# Design review: a minibinder against transcription elongation factor GreAB

Target, GreAB from an unclassified Flavobacterium (possibly one domain of it): MKPIVKQTDYSIITNIIQSLPYYKKTKEVELMLEELKKAYIIPDDDIKADIIQMYSRFEVEDVDSKKTFTLSITPPEMADFKEKKISIFSPLAVGLFGYGKGMTVEWMLPGGFKKLYIKSVFLQQAVK

Starting binder, 64 residues: SSAFERMLREAIEAYREDPDASKQEILFEAYIRATARGGEPRLTEEEVQEILRRIEELAEEDNQ

Structure prediction before any mutation:
């Protein structure tokens, strides 16, 4: 299945990547670009809030342990795990971005594969 | 390695916030914490097993 990405998020992410110096273009940045190339890019008004987007708050469940994690995706400069905010270029965000409630995503992590079920998604507005 | 040290620090923090979690859950939480700002720690399988062992040691110390 291909990820779904709204036009504004596509523009924001590609602009951030274009402004990065070469030494900050990590493997995760390259993977995000590849995912964006595969994505269905749709108008902002057409995307549903239950799709993980920039500033989404979401709950993911480890299918094996049933433990849930509540996180938000942000631009890199706003990442702060004390507030449960992860960068759009974190490995977890790269794997989840553009997928939605009710989907299960597989991920290779230290210690093996994880199956992560997306339980809920809420779009949050960026607060200045 | 510095990746190992960062992961171990995050595992200790994750353990202290939820001591009842399994070692695998603590490892996953540590990974999320360590990568929150981007990037990925490059760990060998031996380093992963050592982190798991160190989490087990913390739990044993707390139960004595």
């Amino acid at each position: 299945m291909k990820p779904i990405v709204k036009q504004t998020d596509y523009s924001i992410i590609t602009n951030i990547i274009q402004s990065l110096p070469y030494y900050k273009k990590t493997k995760e940045v390259e993977l995000m670009l590849e995912e964006l190339k595969k994505a269905y890019i749709i108008p902002d008004d057409d995307i549903k809030a239950d799709i993980i987007q920039m500033y989404s708050r979401f709950e993911v469940e480890d299918v094996d342990s049933k433990k849930t994690f509540t996180l938000s995706i942000t631009p890199p400069e706003m990442a702060d795990f004390k507030e449960k905010k992860i960068s759009i270029f974190s490995p977890l965000a790269v794997g989840l971005f553009g997928y939605g409630k009710g989907m299960t995503v597989e991920w290779m992590l230290p210690g093996g594969f994880k199956k992560l079920y997306i339980k809920s998604v809420f779009l949050q507005q960026a607060v200045k | 390695s510095s990746a190992f040290e960062r992961m171990l620090r995050e595992a200790i923090e994750a353990y202290r916030e939820d001591p009842d979690a399994s070692k695998q859950e603590i490892l996953f939480e540590a990974y999320i914490r360590a990568t929150a700002r981007g990037g990925e720690p490059r760990l060998t399988e031996e380093e992963v097993q050592e982190i798991l062992r160190r989490i087990e040691e913390l739990a044993e110390e707390d139960n004595q």

The site was largely hydrophobic, and the binder met it mainly with helix 2. Binder Phe28 lay against target Phe69, Leu109, Lys114 and Leu116, and binder Tyr31 against target Pro91, Leu109 and Pro110. Binder Ile32 reached target Phe69, Phe81 and Leu92. Further along, binder Thr35 rested on target Pro91, and binder Arg33 and Ala36 on target Phe81.

All structures here were predicted, and the binding outcomes were computed from them rather than measured. Each design was made from, and compared with, the best one so far, called the incumbent. Swaps always refer to the binder.

## 1. F28K, Y31F, E40Y

Together, F28K, Y31F and E40Y were expected to reduce affinity sharply. No reliable binding pose emerged, so the new contacts were unknown. Lysine may have been a poor substitute for the ring that had covered target Phe69 and Leu109.

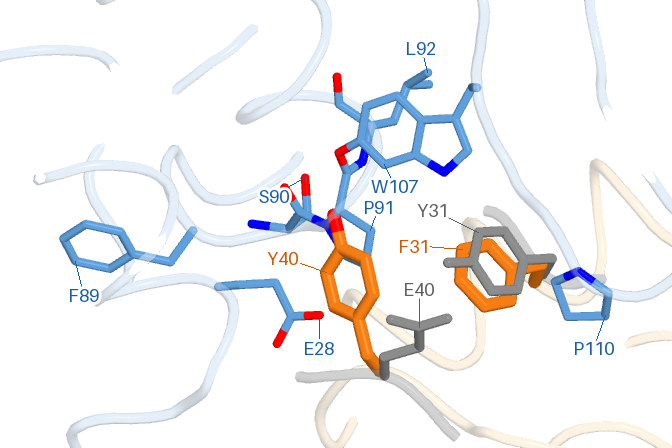
E40Y and Y31F overlaid on the incumbent's pose near target Glu28, Pro91 and Pro110, with old side chains gray, new ones orange and target residues blue. These views use one predicted model apiece and draw its polar contacts as dashes; the discussion ignores those that don't recur across predictions.

## 2. I32L, T35P, A36P

A large loss of affinity was predicted for I32L, T35P and A36P, and the binder could not be placed with confidence. Proline lacks the amide hydrogen a helix needs. Two in succession probably distorted helix 2 where binder Ala36 had formed a backbone hydrogen bond with target Ser87.

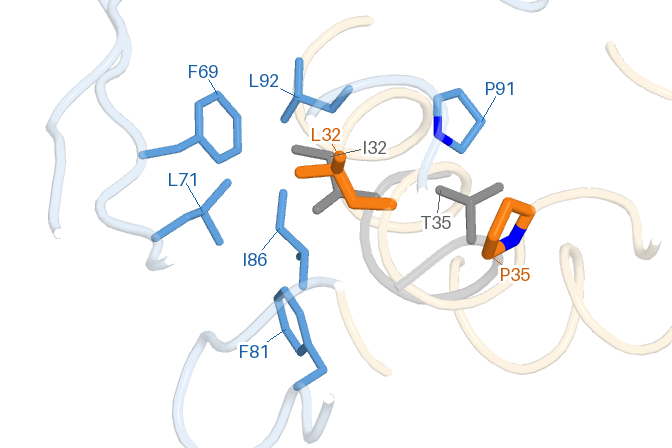
I32L and T35P on the incumbent's pose, beside target Phe69, Phe81 and Pro91.

## 3. D18E, G39Y, E40V

The loop swaps D18E, G39Y and E40V were expected to reduce affinity greatly. Binder Asp18 had formed a salt bridge with target Lys67, while binder Gly39 only grazed the site. Losing glycine may have strained the loop, though no dependable pose supported that inference.

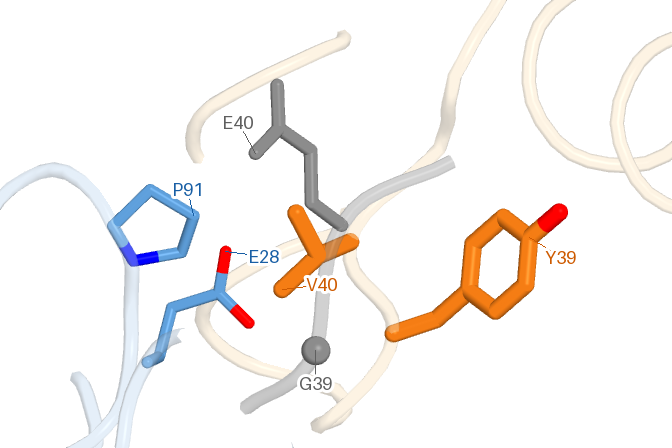
E40V and G39Y on the incumbent's pose, near target Glu28 and Pro91.

## 4. F28Q, Y31V

With F28Q and Y31V, predicted affinity fell steeply, and the binding mode became uncertain. Both binder rings had touched target Leu109. A polar amide and a short, branched side chain probably covered this nonpolar surface less well.

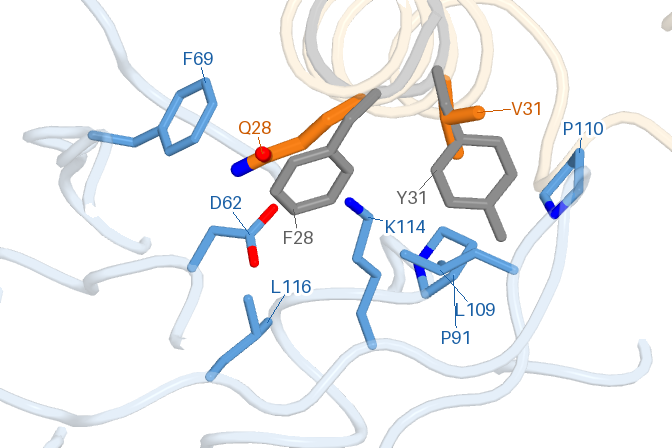
F28Q and Y31V on the incumbent's pose, with target Phe69, Pro91 and Leu109.

## 5. R33Q, A36Y

Pairing R33Q with A36Y was expected to reduce affinity severely. Both original residues had leaned on target Phe81, and the variant found no convincing placement. Tyrosine may have been too bulky where the two backbones approached within hydrogen-bonding distance.

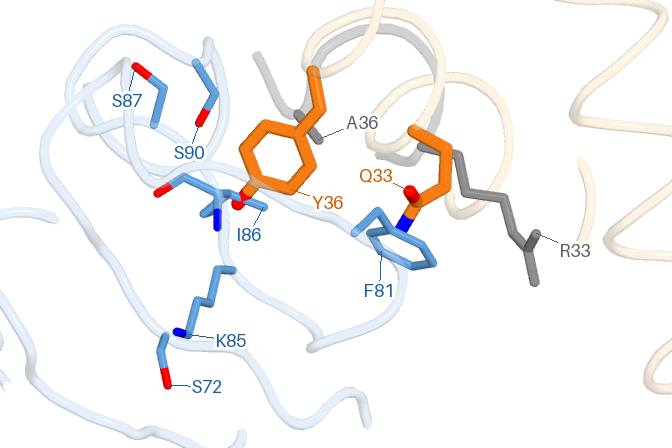
A36Y and R33Q on the incumbent's pose, by target Phe81 and Ser87.

## 6. E25V, Y31F, T35A

Modelled affinity dropped far below the incumbent's with E25V, Y31F and T35A. The swaps removed the binder's hydroxyl groups near target Pro91 and its glutamate beside target Ser65. Without a trustworthy pose, it was unclear which loss mattered.

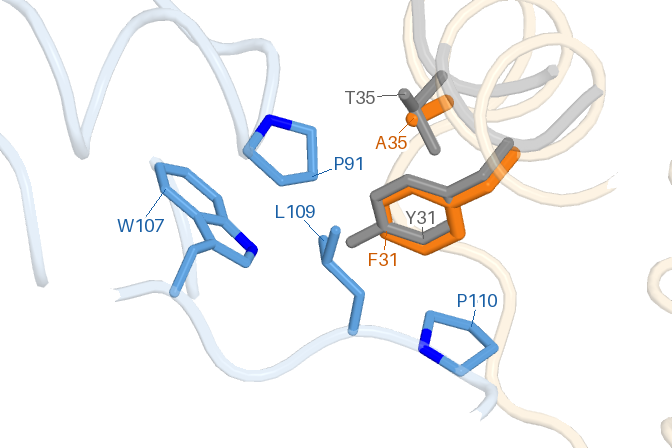
Y31F and T35A on the incumbent's pose, near target Pro91, Trp107 and Pro110.

## 7. T35V, A36P

T35V with A36P was expected to reduce affinity markedly, and the pose was unreliable. Valine kept threonine's shape but lacked its hydroxyl, while proline may have disturbed the backbone facing target Ser87.

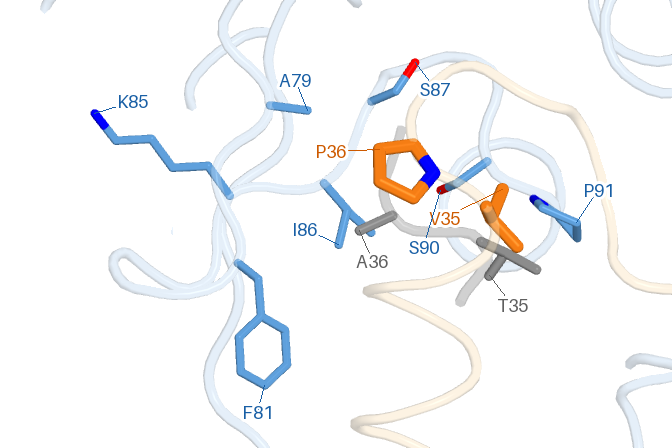
A36P and T35V with target Phe81, Ser87 and Pro91.

## 8. L27V, R33M

The prediction for L27V and R33M was reduced affinity. Binder Met33 kept the contact with target Phe81, while the shorter binder Val27 still brushed target Pro110 but no longer Gly111. Binder Glu25 gained a hydrogen bond to target Ser65, and binder Glu29 a salt bridge to target Lys67, so the contacts did not readily explain the decline.

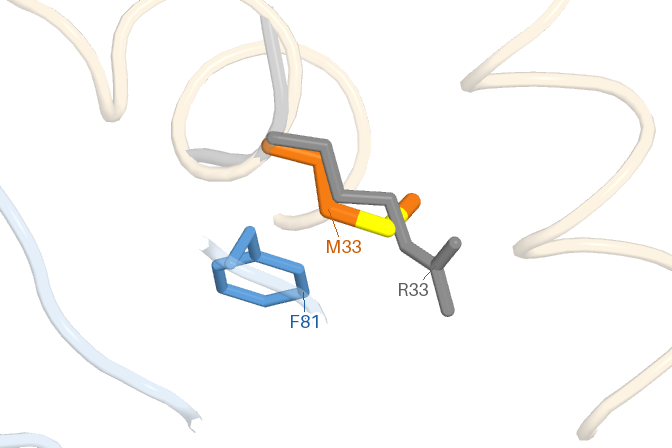
R33M beside target Phe81.

## 9. T35H, E40I, R42D

Combining T35H, E40I and R42D was expected to reduce affinity substantially, and left the binder's position in doubt. Histidine may have crowded target Pro91. Binder Arg42 had skimmed target Lys27 and Glu28, and an aspartate there could have repelled the latter.

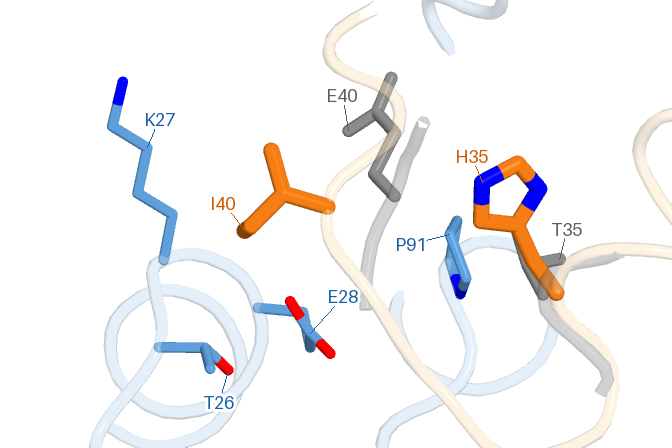
E40I and T35H with target Lys27, Glu28 and Pro91.

## 10. E25K, A36L

E25K and A36L brought a steep fall in predicted affinity, with no credible pose. One swap reversed the charge beside target Ser65. The other added bulk near target Phe81, where leucine, like tyrosine earlier, may have lacked room.

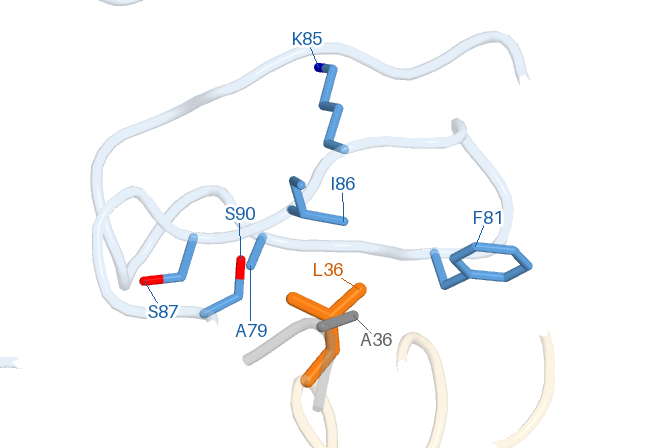
A36L on the incumbent's pose, near target Phe81 and Ser87.

## 11. I32F, R42D

The design carrying I32F and R42D had much lower expected affinity and no settled binding mode. Binder Ile32 had fitted among target Phe69, Phe81 and Leu92, perhaps too snugly for a ring. The loop's charge reversal could equally have been responsible.

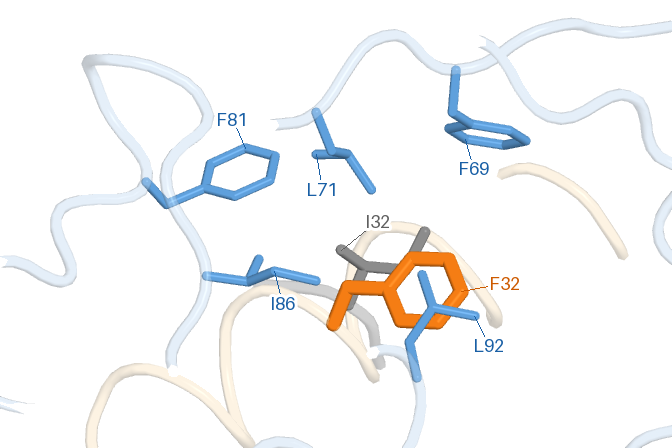
I32F on the incumbent's pose, among target Phe69, Phe81 and Leu92.

## 12. F28M, E29D

F28M and E29D were expected to enhance affinity, and this design replaced the start as the incumbent. Binder Met28 retained target Phe69, Leu109 and Lys114, gave up Leu116, and reached Asp62 and Trp107. Where binder Glu29 had made only glancing contact, Asp29 formed a salt bridge with target Lys67 and lay against target Phe69.

Binder Tyr31 and Ile32 also met target Trp107, although Ile32 left target Phe81. Flexible, nonpolar methionine may have let the helix settle differently while aspartate secured its edge, but neither swap was tested alone.

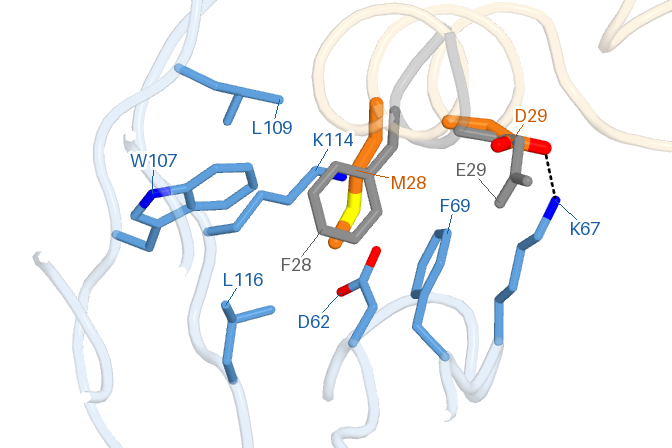
F28M and E29D with target Asp62, Lys67, Phe69 and Trp107.

## 13. T35F, E40N

Adding T35F and E40N was expected to reduce affinity heavily, and no reliable pose remained. In the incumbent, binder Glu40 had formed a salt bridge with target Lys27 despite the like charge of target Glu28 nearby. Asparagine removed that charge, and phenylalanine may have overfilled the space beside target Pro91.

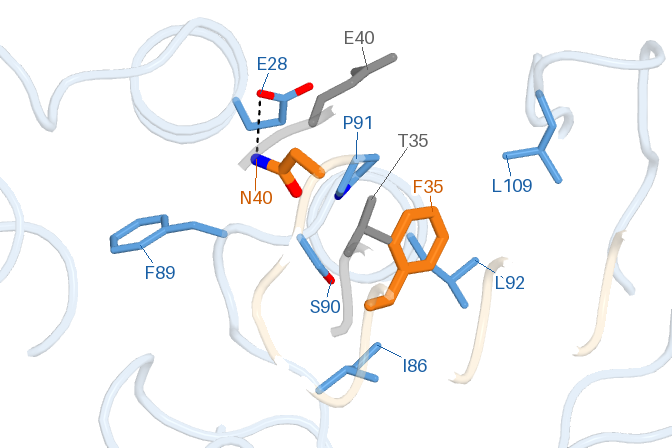
T35F and E40N with target Glu28, Phe89 and Pro91.

## 14. S1M, A14V, L27F

Predicted affinity rose with S1M, A14V and L27F, and all three were carried forward. Binder Phe27 rested against target Pro110, which leucine had only grazed, and an unfavorable approach between binder Arg42 and target Lys27 disappeared. Aromatic rings often stack well on proline, a plausible source of the gain. Binder Met1 and Val14 made no lasting target contact but could have helped indirectly.

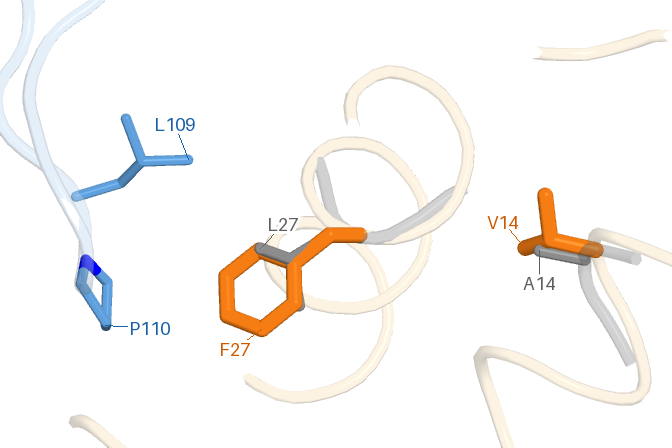
L27F and A14V, shown with target Leu109 and Pro110.

## 15. E25R, D29E, V48P

E25R, D29E and V48P were expected to reduce affinity drastically. Binder Glu25 had hydrogen-bonded to target Ser65 and binder Asp29 had paired with target Lys67, but the new pose was too uncertain to read. Arginine may have repelled that lysine, or proline may have disrupted binder helix 3.

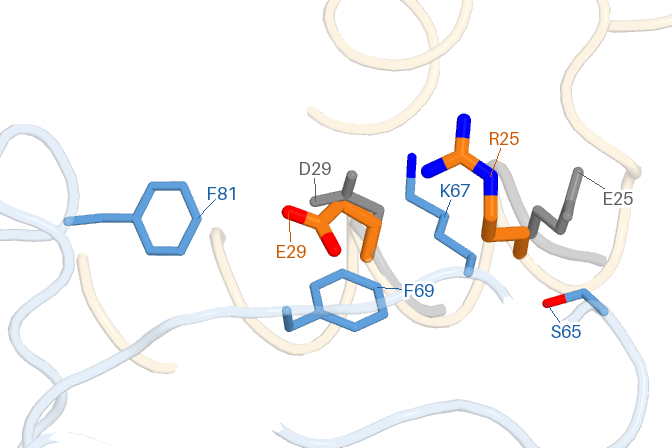
D29E and E25R on the incumbent's pose, near target Ser65 and Lys67.

## 16. D29E, R37D, L43W

Lower affinity was predicted for D29E, R37D and L43W. Binder Glu29 preserved the salt bridge to target Lys67 and the packing against target Phe69. Binder Asp37 stayed at the fringe of target Ala79 and Ser87, and binder Trp43 met target Pro110 as leucine had. These unchanged contacts left the result unexplained.

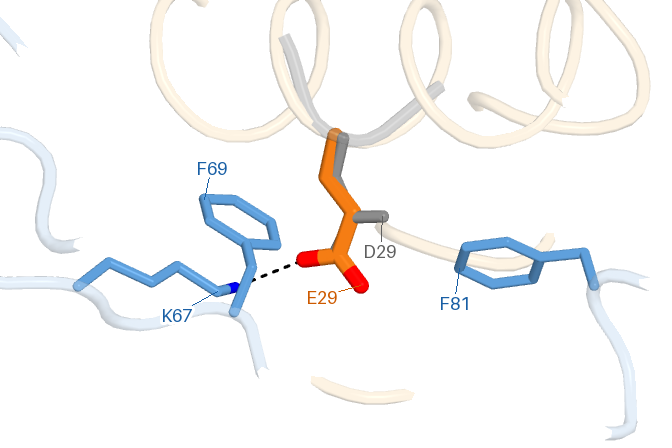
D29E with target Lys67, Phe69 and Phe81.

## 17. E10M, Q24D, P41V

E10M, Q24D and P41V were expected to enhance affinity, making this design the incumbent. Binder Met10 and Val41 had no persistent target contact, and binder Asp24, like glutamine before it, only brushed target Lys114. Elsewhere, binder Val48 came to rest on target Pro110. Attraction to the lysine or a relaxed loop may have helped, but the contacts offered no firm explanation.

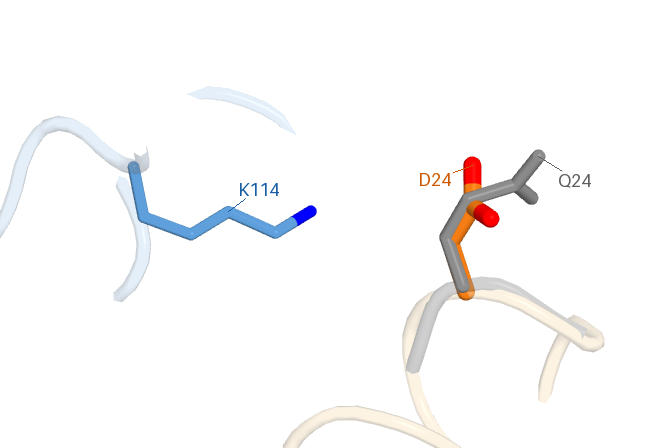
Q24D near target Lys114.

## The final design and what the target wants

Design 17 was the best overall, with far higher predicted affinity than the start and a confidently modelled interface. It carried S1M, E10M, A14V, Q24D, L27F, F28M, E29D and P41V.

Final binder: MSAFERMLRMAIEVYREDPDASKDEIFMDAYIRATARGGEVRLTEEEVQEILRRIEELAEEDNQ

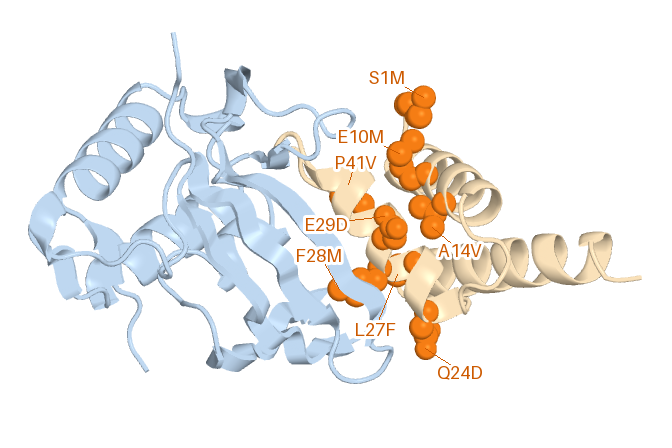
The final complex, with the target pale blue, the binder pale orange and side chains that differ from the start as orange spheres.

Because swaps always came in groups, the preferences at individual positions remained inferences. The predictions favored a largely nonpolar face on binder helix 2, with Met28, Tyr31 and Ile32 covering target Phe69, Pro91, Leu92, Trp107 and Leu109. They also favored an aromatic ring at binder position 27, which joined binder Leu43 and Val48 around target Pro110.

At the edge, the preferred designs kept acidic side chains, with binder Glu25 beside target Ser65 and binder Asp29 paired with target Lys67. At the helix's far end they retained binder Arg33 against target Phe81, and the small binder residues Thr35 and Ala36 against target Pro91 and Ser87, respectively.

The predictions argued against helical prolines, polar or charged side chains at binder position 28, and added bulk at positions 32, 35 and 36. Every design that replaced binder Tyr31, Thr35 or Glu40 also fared far worse, so the predictions favored keeping all three, even with Glu40 close to the like charge of target Glu28.